Reshaping a minibinder against archaeal HypA

The target is the hydrogenase maturation factor HypA, from Archaea: MHDAVIAKSILRDLEQYGSIKKAYLEIGELFGIEPDHLLEHLKEVSDIEFDVVQSKSEVICKDCKFKGQANITMRMHDFVLYDCPKCGSSVEVIKGDKIIIVKVEK

The starting design is a minibinder of 81 residues: NQAERARERVRRLAAQAGGDDDVIFVVREEVDLYWIREQIRYYNKIIVRKIRRLKKLKAKGAAKLIKKLIKFVKKELSKLQ

The two are predicted to dock like this:
């Protein structure tokens, strides 16, 4: 996963708010980018202060009908592997695979 | 479009508030990363299905094959520049 593309997309979406001092970001745990890594890159290309937190997922398993937080089986720098905690099947993601601009401070 | 109207409302409220103090606006807008998100979800499904199949078959060398698949996927994801 390329952090520059992600950082550029965040900054582009923030332009609609005009001048801002601080943005609060929520990274879904299934998106796969480490919050500290993203923050480091954002600081290189912007004077905006960022607060980045990770959020938990919610998934549904069509095989065993489990609904709840995904089982994260492997963590890599820019990718996470996850499955159903009940049966190990692939799951459909309800939430936790996005980056959200939660709030902005002017 | 609802997202654009919400953003316009935030801008108006900021202007109305006088604009010189620290004002926090709750917006909860998802960043436009649809293509990257869909690629991540797609490759996760492939890897998970492969792991389950190799476990079901009790295949020797499964860990090595899974490592190779993950390395390939990481390379493909890095091309999304």
């Amino acid at each position: 996963m390329h952090d520059a593309v992600i950082a550029k997309s965040i900054l582009r979406d923030l332009e609609q708010y005009g001048s801002i001092k601080k943005a609060y970001l929520e990274i879904g745990e299934l998106f796969g980018i480490e919050p500290d890594h993203l923050l480091e890159h954002l600081k290189e290309v912007s004077d905006i202060e960022f607060d980045v937190v990770q959020s938990k997922s919610e998934v549904i398993c069509k095989d065993c009908k489990f609904k709840g937080q995904a089982n994260i089986t492997m963590r890599m720098h820019d990718f996470v592997l996850y499955d159903c905690p009940k049966c190990g099947s692939s799951v459909e993601v309800i939430k936790g695979d996005k980056i959200i601009i939660v709030k902005v401070e002017k | 479009n609802q997202a654009e109207r919400a953003r316009e409302r935030v801008r108006r409220l900021a202007a109305q508030a006088g604009g010189d103090d620290d004002v926090i606006f709750v917006v909860r807008e998802e960043v436009d990363l649809y293509w990257i998100r869909e690629q991540i979800r797609y490759y996760n499904k492939i890897i998970v299905r492969k792991i389950r199949r190799l476990k079901k078959l009790k295949a020797k060398g499964a860990a090595k094959l899974i490592k190779k698949l993950i390395k390939f996927v990481k390379k493909e994801l890095s091309k999304l520049q």

The site on the target spans a helix bearing Ile6, Ser9, Ile10, Asp13 and Tyr17, a strand running from Lys98 toward Lys106, and a stretch from Met74 to Glu92. The binder lays a short strand and a loop along the target's strand, while its second and third helices cover the remaining surface. Every structure and binding effect described here is inferred by computation, and none is observed in an experiment.

Each step makes one or more substitutions in the binder and is compared with the reference, the best design up to that point.

What does V23I do in the binder's strand? Computed binding is essentially unchanged, and the starting design remains the reference. Val23 and Ile23 both form a backbone hydrogen bond with the target's Lys106, a contact that makes no use of the extra carbon.

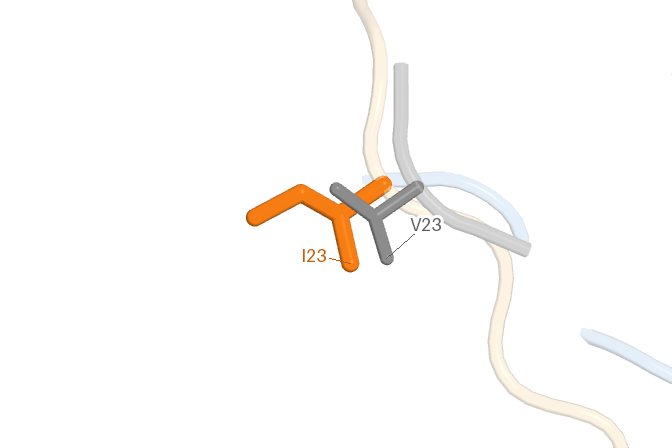
V23I, with no target residue near enough to draw; close-ups show the old side chain in gray, the new one in orange and target residues in blue. In every panel, a dashed line is a polar contact in that particular model; the text goes by what most predictions agree on, which may be fewer bonds.

How does K74L fare in the third helix? It ranks better and joins the reference. Lys74 rests against the target's Met76, whereas Leu74 reaches both Met76 and Phe79. These neighbours are hydrophobic, so an uncharged, greasy side chain probably suits them better than one ending in a charge.

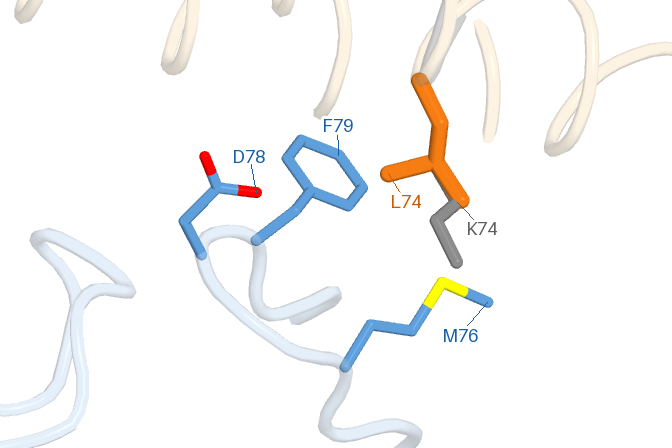
K74L with the target's Met76, Asp78 and Phe79.

What happens when R37L and N44V are made together in the second helix? The design ranks far worse, and both are dropped. In the reference, Arg37 forms a salt bridge with the target's Asp97 and leans on Lys98, while Asn44 hydrogen-bonds to the backbone of Tyr82. Neither leucine nor valine can supply those polar side-chain contacts, which may explain the drop. The variant cannot be placed reliably on the target, however, so its contacts are unknown, and neither substitution can be blamed alone.

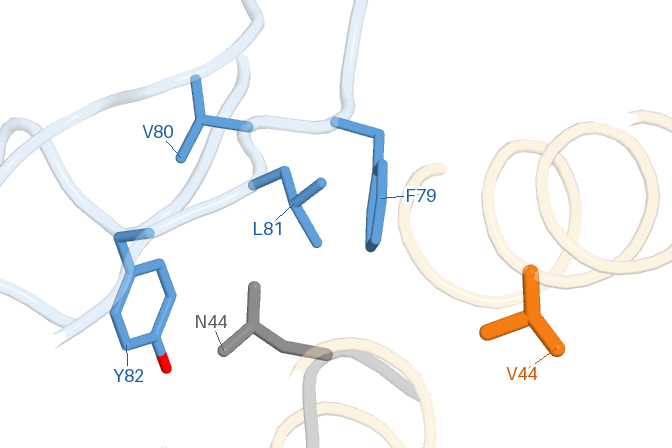
N44V, laid onto the earlier design's pose, with the target's Phe79, Val80, Leu81 and Tyr82.

And E30P, in the loop leading into the second helix? Computed binding goes up, and the proline is kept. Glu30 lies against the target's Lys98 and Ile100 and forms a salt bridge with Lys98. Pro30 sits elsewhere, against Ile10, Asp13 and Ile101.

The binder's strand rearranges too. Asp22 takes over from Val23 in the backbone bond to the target's Lys106, giving up both a salt bridge within the contact with Lys21 and an unfavorable closeness to Glu105. The binder's Ile24 gains a backbone bond to Val104 and contact with Tyr17. The strand appears to slip by one residue, so the benefit may come from this new alignment as well as from the rigid, nonpolar ring.

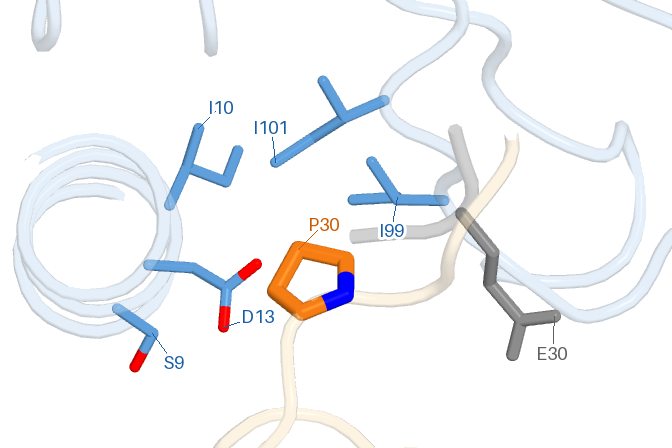
E30P, with the old binder laid onto the new pose, beside the target's Ser9, Ile10, Asp13, Ile99 and Ile101.

Does D22N, just before the strand, make a difference? The prediction hardly moves, and Asp22 stays. Either residue touches the target's Lys106 and bonds to it backbone to backbone, so the negative charge seems to add little.

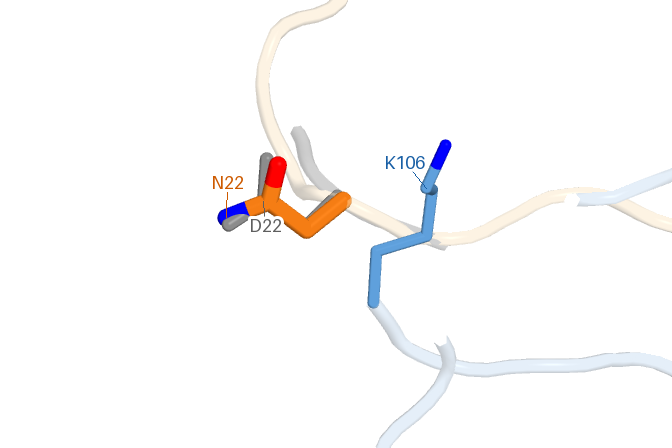
D22N with the target's Lys106.

What about L74M in the third helix? It ranks level with the reference, which keeps leucine. In this comparison Leu74 contacts the target's Phe79, and Met74 of the binder contacts the target's Met76 instead. Either hydrophobic side chain apparently serves this patch.

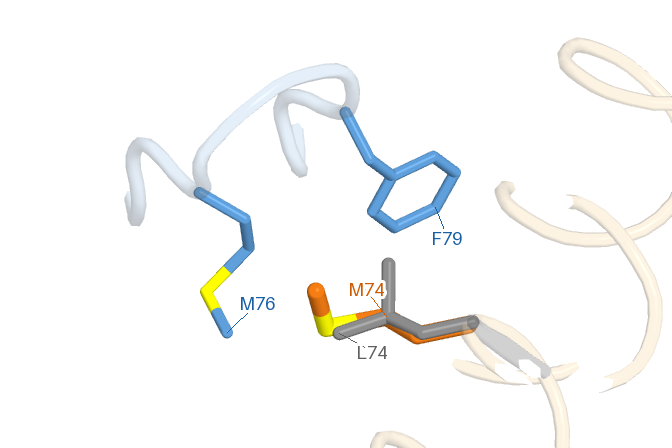
L74M with the target's Met76 and Phe79.

How does the second helix take I47F? The variant scores far below the reference and is set aside. Phe47 touches the target's Phe79 and Leu81, just as Ile47 does, but the surrounding contacts change. The binder's Ile40 loses Phe31, its Leu77 loses Phe79, and its Ile70 moves from the target's Met74 to Phe79, while its Ser78 picks up Met1. The likely reading is that the ring is too bulky here and disturbs how both helices sit.

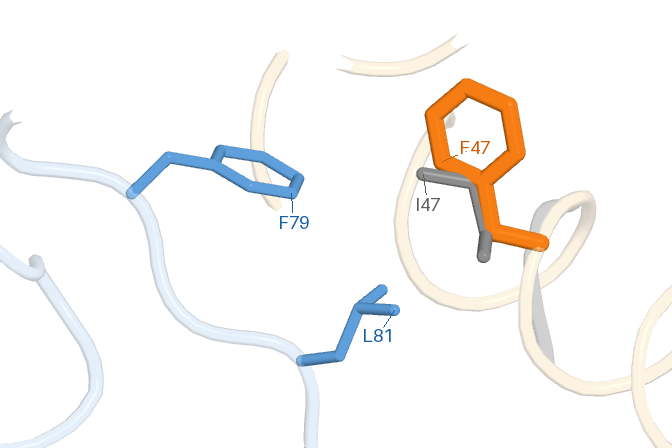
I47F with the target's Phe79 and Leu81.

What comes of pairing V27L in the loop with I40K in the second helix? The pair comes out ahead in the prediction, and both enter the reference. Leu27 keeps the backbone bonds of Val27 to the target's Ile101 and Val102 and adds packing against Val102. Ile40 lies against the target's Phe31 and Phe79; Lys40 retains the Phe79 contact and hydrogen-bonds to the backbones of Phe31 and Asp78. The binder's Val73 also gains contact with Phe79.

Lysine can lay its hydrocarbon stem along a ring while its tip reaches backbone oxygens, which plausibly suits this spot. Neither substitution is tested alone, so the credit cannot be divided.

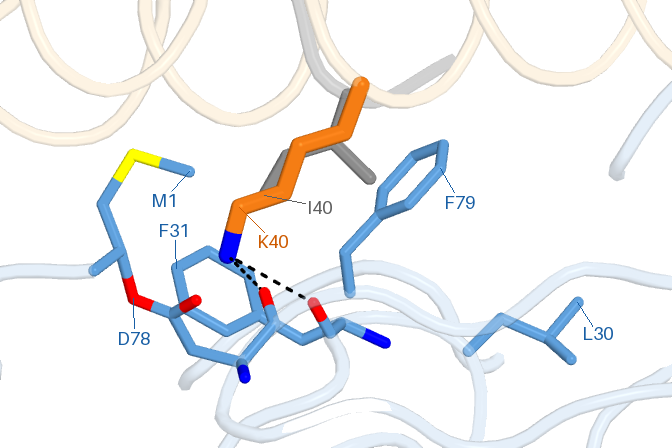
I40K with the target's Met1, Leu30, Phe31, Asp78 and Phe79.

How does D22N behave in this updated reference? The predicted effect is again negligible, and it is not adopted. Asp22 and Asn22 make the same backbone bond to the target's Lys106.

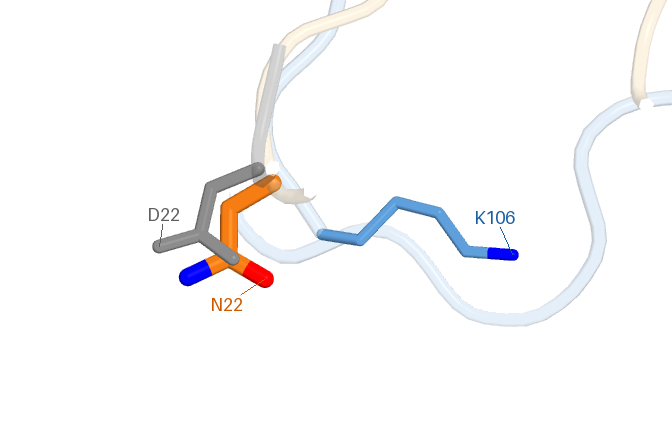
D22N beside the target's Lys106.

What does L27F do in the loop? It ranks about the same, so Leu27 remains. Phe27 preserves the backbone bonds to the target's Ile101 and Val102 and the packing against Val102. There seems to be room for a ring, but it finds no new partner.

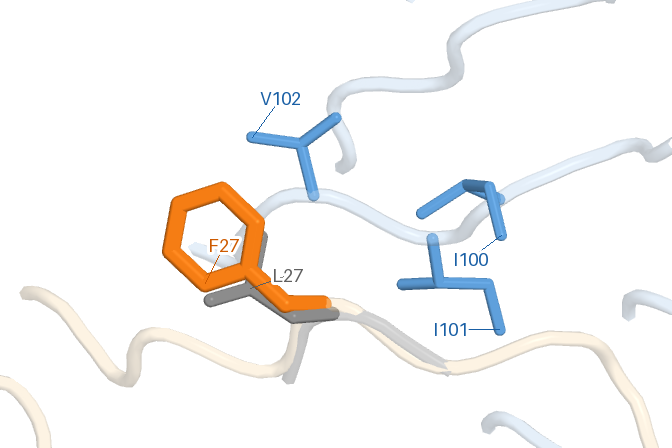
L27F with the target's Ile100, Ile101 and Val102.

Where do V23L in the strand and V48S in the second helix leave the design? Computed binding goes down sharply, and neither is kept. Val23 only grazes the target's Lys103, Val104 and Glu105, whereas Leu23 settles against Lys103, and the binder's Ile24 gains contact with Lys106. Val48 nestles against the target's Asp83 and Ser90; Ser48 gives that up for a hydrogen bond to the backbone of Tyr82. The lost valine packing is the likelier cause, since isoleucine is tolerated at position 23, but this step does not separate the two.

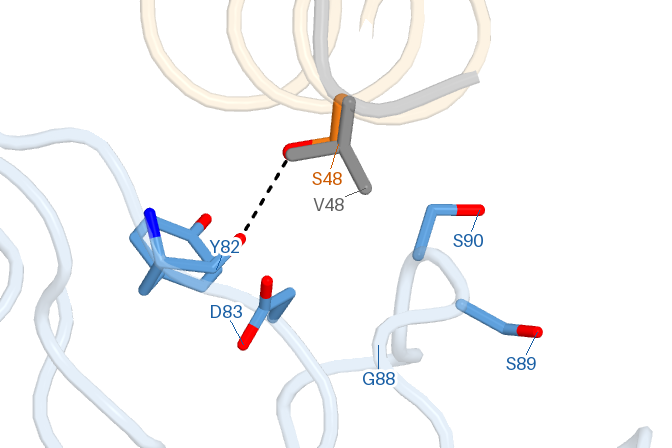
V48S with the target's Tyr82, Asp83, Gly88, Ser89 and Ser90.

Does Q2D matter in the first helix? The ranking holds steady, and the reference keeps Gln2. Neither residue makes lasting contact with the target, so the added charge has no evident partner there.

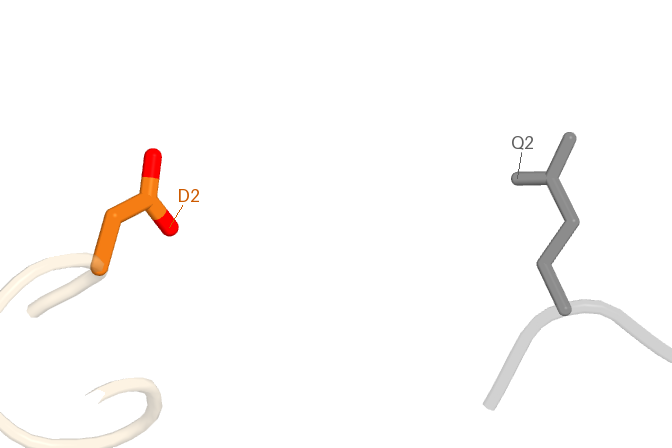
Q2D, with the old binder laid onto the new pose and no target residue near enough to draw.

What follows from I24L in the strand? Predicted binding stays about where it is, and Ile24 is retained. Both isomers lie against the target's Tyr17 and Val104 and bond to the backbone of Val104, so the position of the branch appears unimportant.

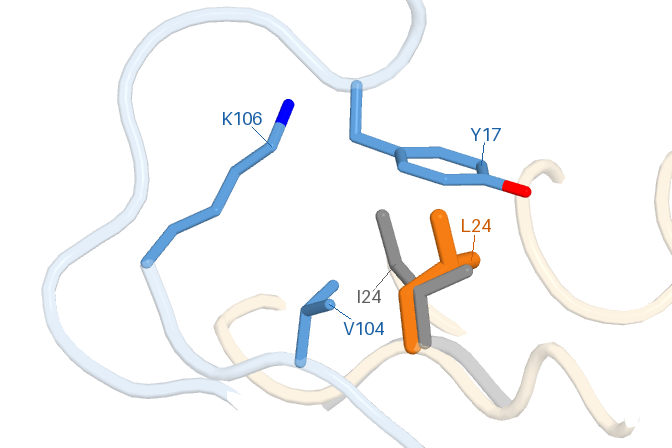
I24L with the target's Tyr17, Val104 and Lys106.

How about D32E, near the start of the second helix? It ties with the reference and is not carried forward. The longer Glu32 keeps the salt bridge of Asp32 to the target's Arg12, packs against Arg12 and Ser9, and hydrogen-bonds to Ser9. Meanwhile the binder's Pro30 loses touch with Ile10, which may offset those additions.

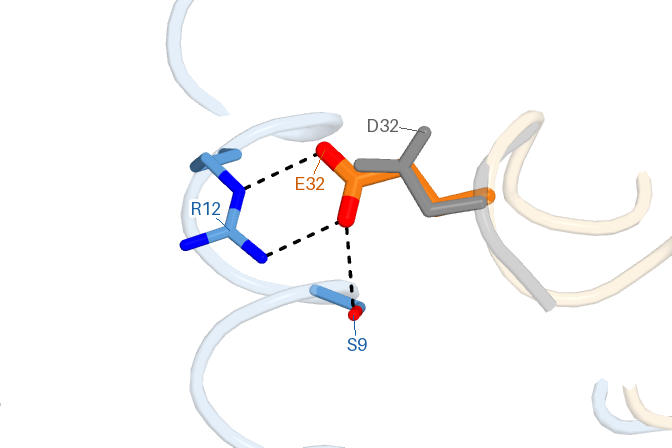
D32E with the target's Ser9 and Arg12.

What is the effect of N1S at the binder's amino terminus? The prediction shows no appreciable change, and Asn1 stays. Neither asparagine nor serine engages the target consistently from here.

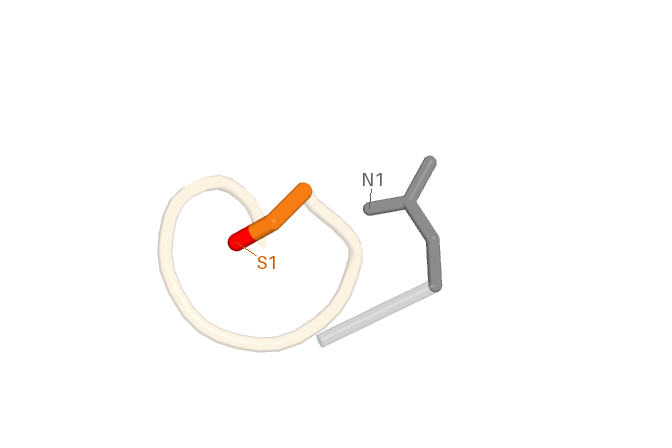
N1S, with the old binder laid onto the new pose and no target residue within drawing range.

What do V10A in the first helix and I24E in the strand do together? They finish roughly even with the reference, and both are left out. Binder position 10 has no stable target contact as valine or alanine. Glu24 keeps the Tyr17 contact and the backbone bond to the target's Val104, but trades packing against Val104 for a salt bridge with Lys106. The exchange may simply balance out.

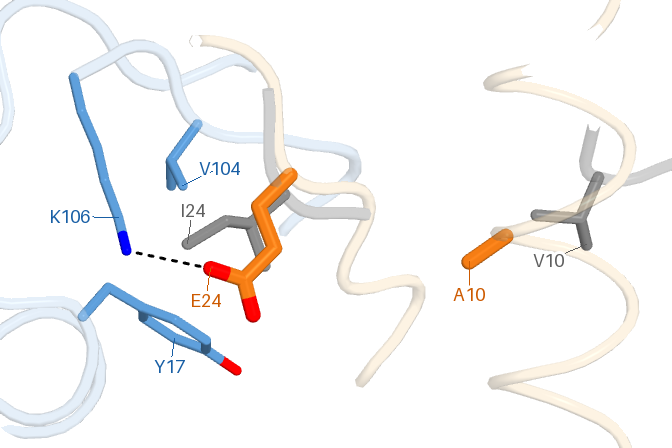
I24E and V10A with the target's Tyr17, Val104 and Lys106.

How does the loop respond to R28A? Computed binding is much the same, and Arg28 remains. Ala28 loses the arginine's hydrogen bond to the target's Tyr17 but keeps the backbone bond to Ile101, and farther away the binder's Ser78 gains contact with His2. The bond to Tyr17 appears dispensable.

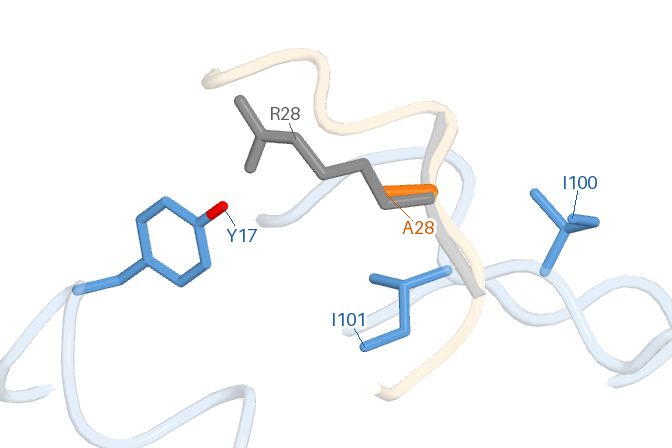
R28A with the target's Tyr17, Ile100 and Ile101.

What about V23T in the strand combined with R28L in the loop? The design ranks alongside the reference, which is left as it is. Thr23 rests against the target's Lys103, which Val23 only brushes. Like alanine, Leu28 drops the bond to Tyr17 and holds the backbone bond to Ile101, again suggesting that the main chain is what counts here.

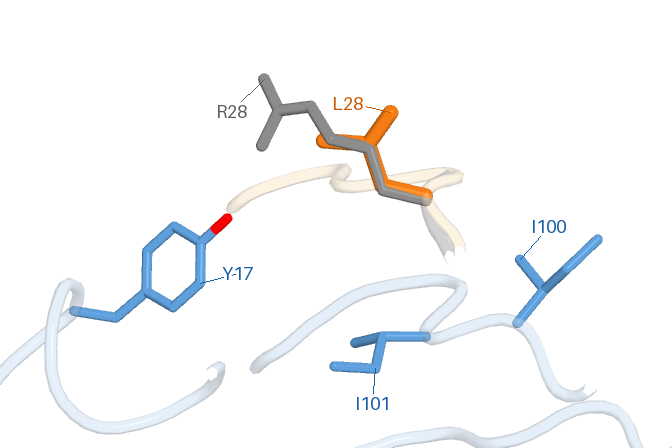
R28L with the target's Tyr17, Ile100 and Ile101.

The best design overall carries V27L, E30P, I40K and K74L. It ranks far better than the start, and its interface is predicted with confidence.

Its sequence is: NQAERARERVRRLAAQAGGDDDVIFVLREPVDLYWIREQKRYYNKIIVRKIRRLKKLKAKGAAKLIKKLIKFVLKELSKLQ

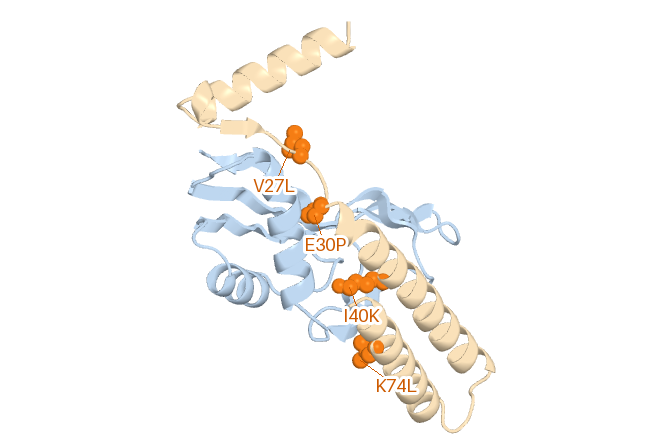
The whole final complex, with the target in pale blue, the binder in pale orange and the side chains that differ from the start as orange spheres.

What does this target want from a binder? Along the target's strand from Ile101 to Lys106, the predictions favor backbone pairing through binder positions 22, 24, 27 and 28, with considerable freedom in the side chains. They favor proline at 30, against the target's Ile10, Asp13 and Ile101, and accept either acidic residue at 32, opposite Arg12.

Around the target's Met76, Phe79 and Leu81, they favor moderately sized hydrophobic side chains: isoleucine at binder position 47 and leucine or methionine at 74, with Ile70, Val73 and Leu77 completing the patch. The best design also uses Lys40 to reach target backbone, a choice supported only together with Leu27. Its Arg37 faces the target's Asp97, its Asn44 bonds to the backbone of Tyr82, and its Val48 sits against Asp83 and Ser90.

The predictions argue against phenylalanine at 47, against making 37 and 44 both hydrophobic, and against serine at 48, at least alongside leucine at 23. They show little to gain from the substitutions tried at positions 1, 2 and 10, which lie off the interface.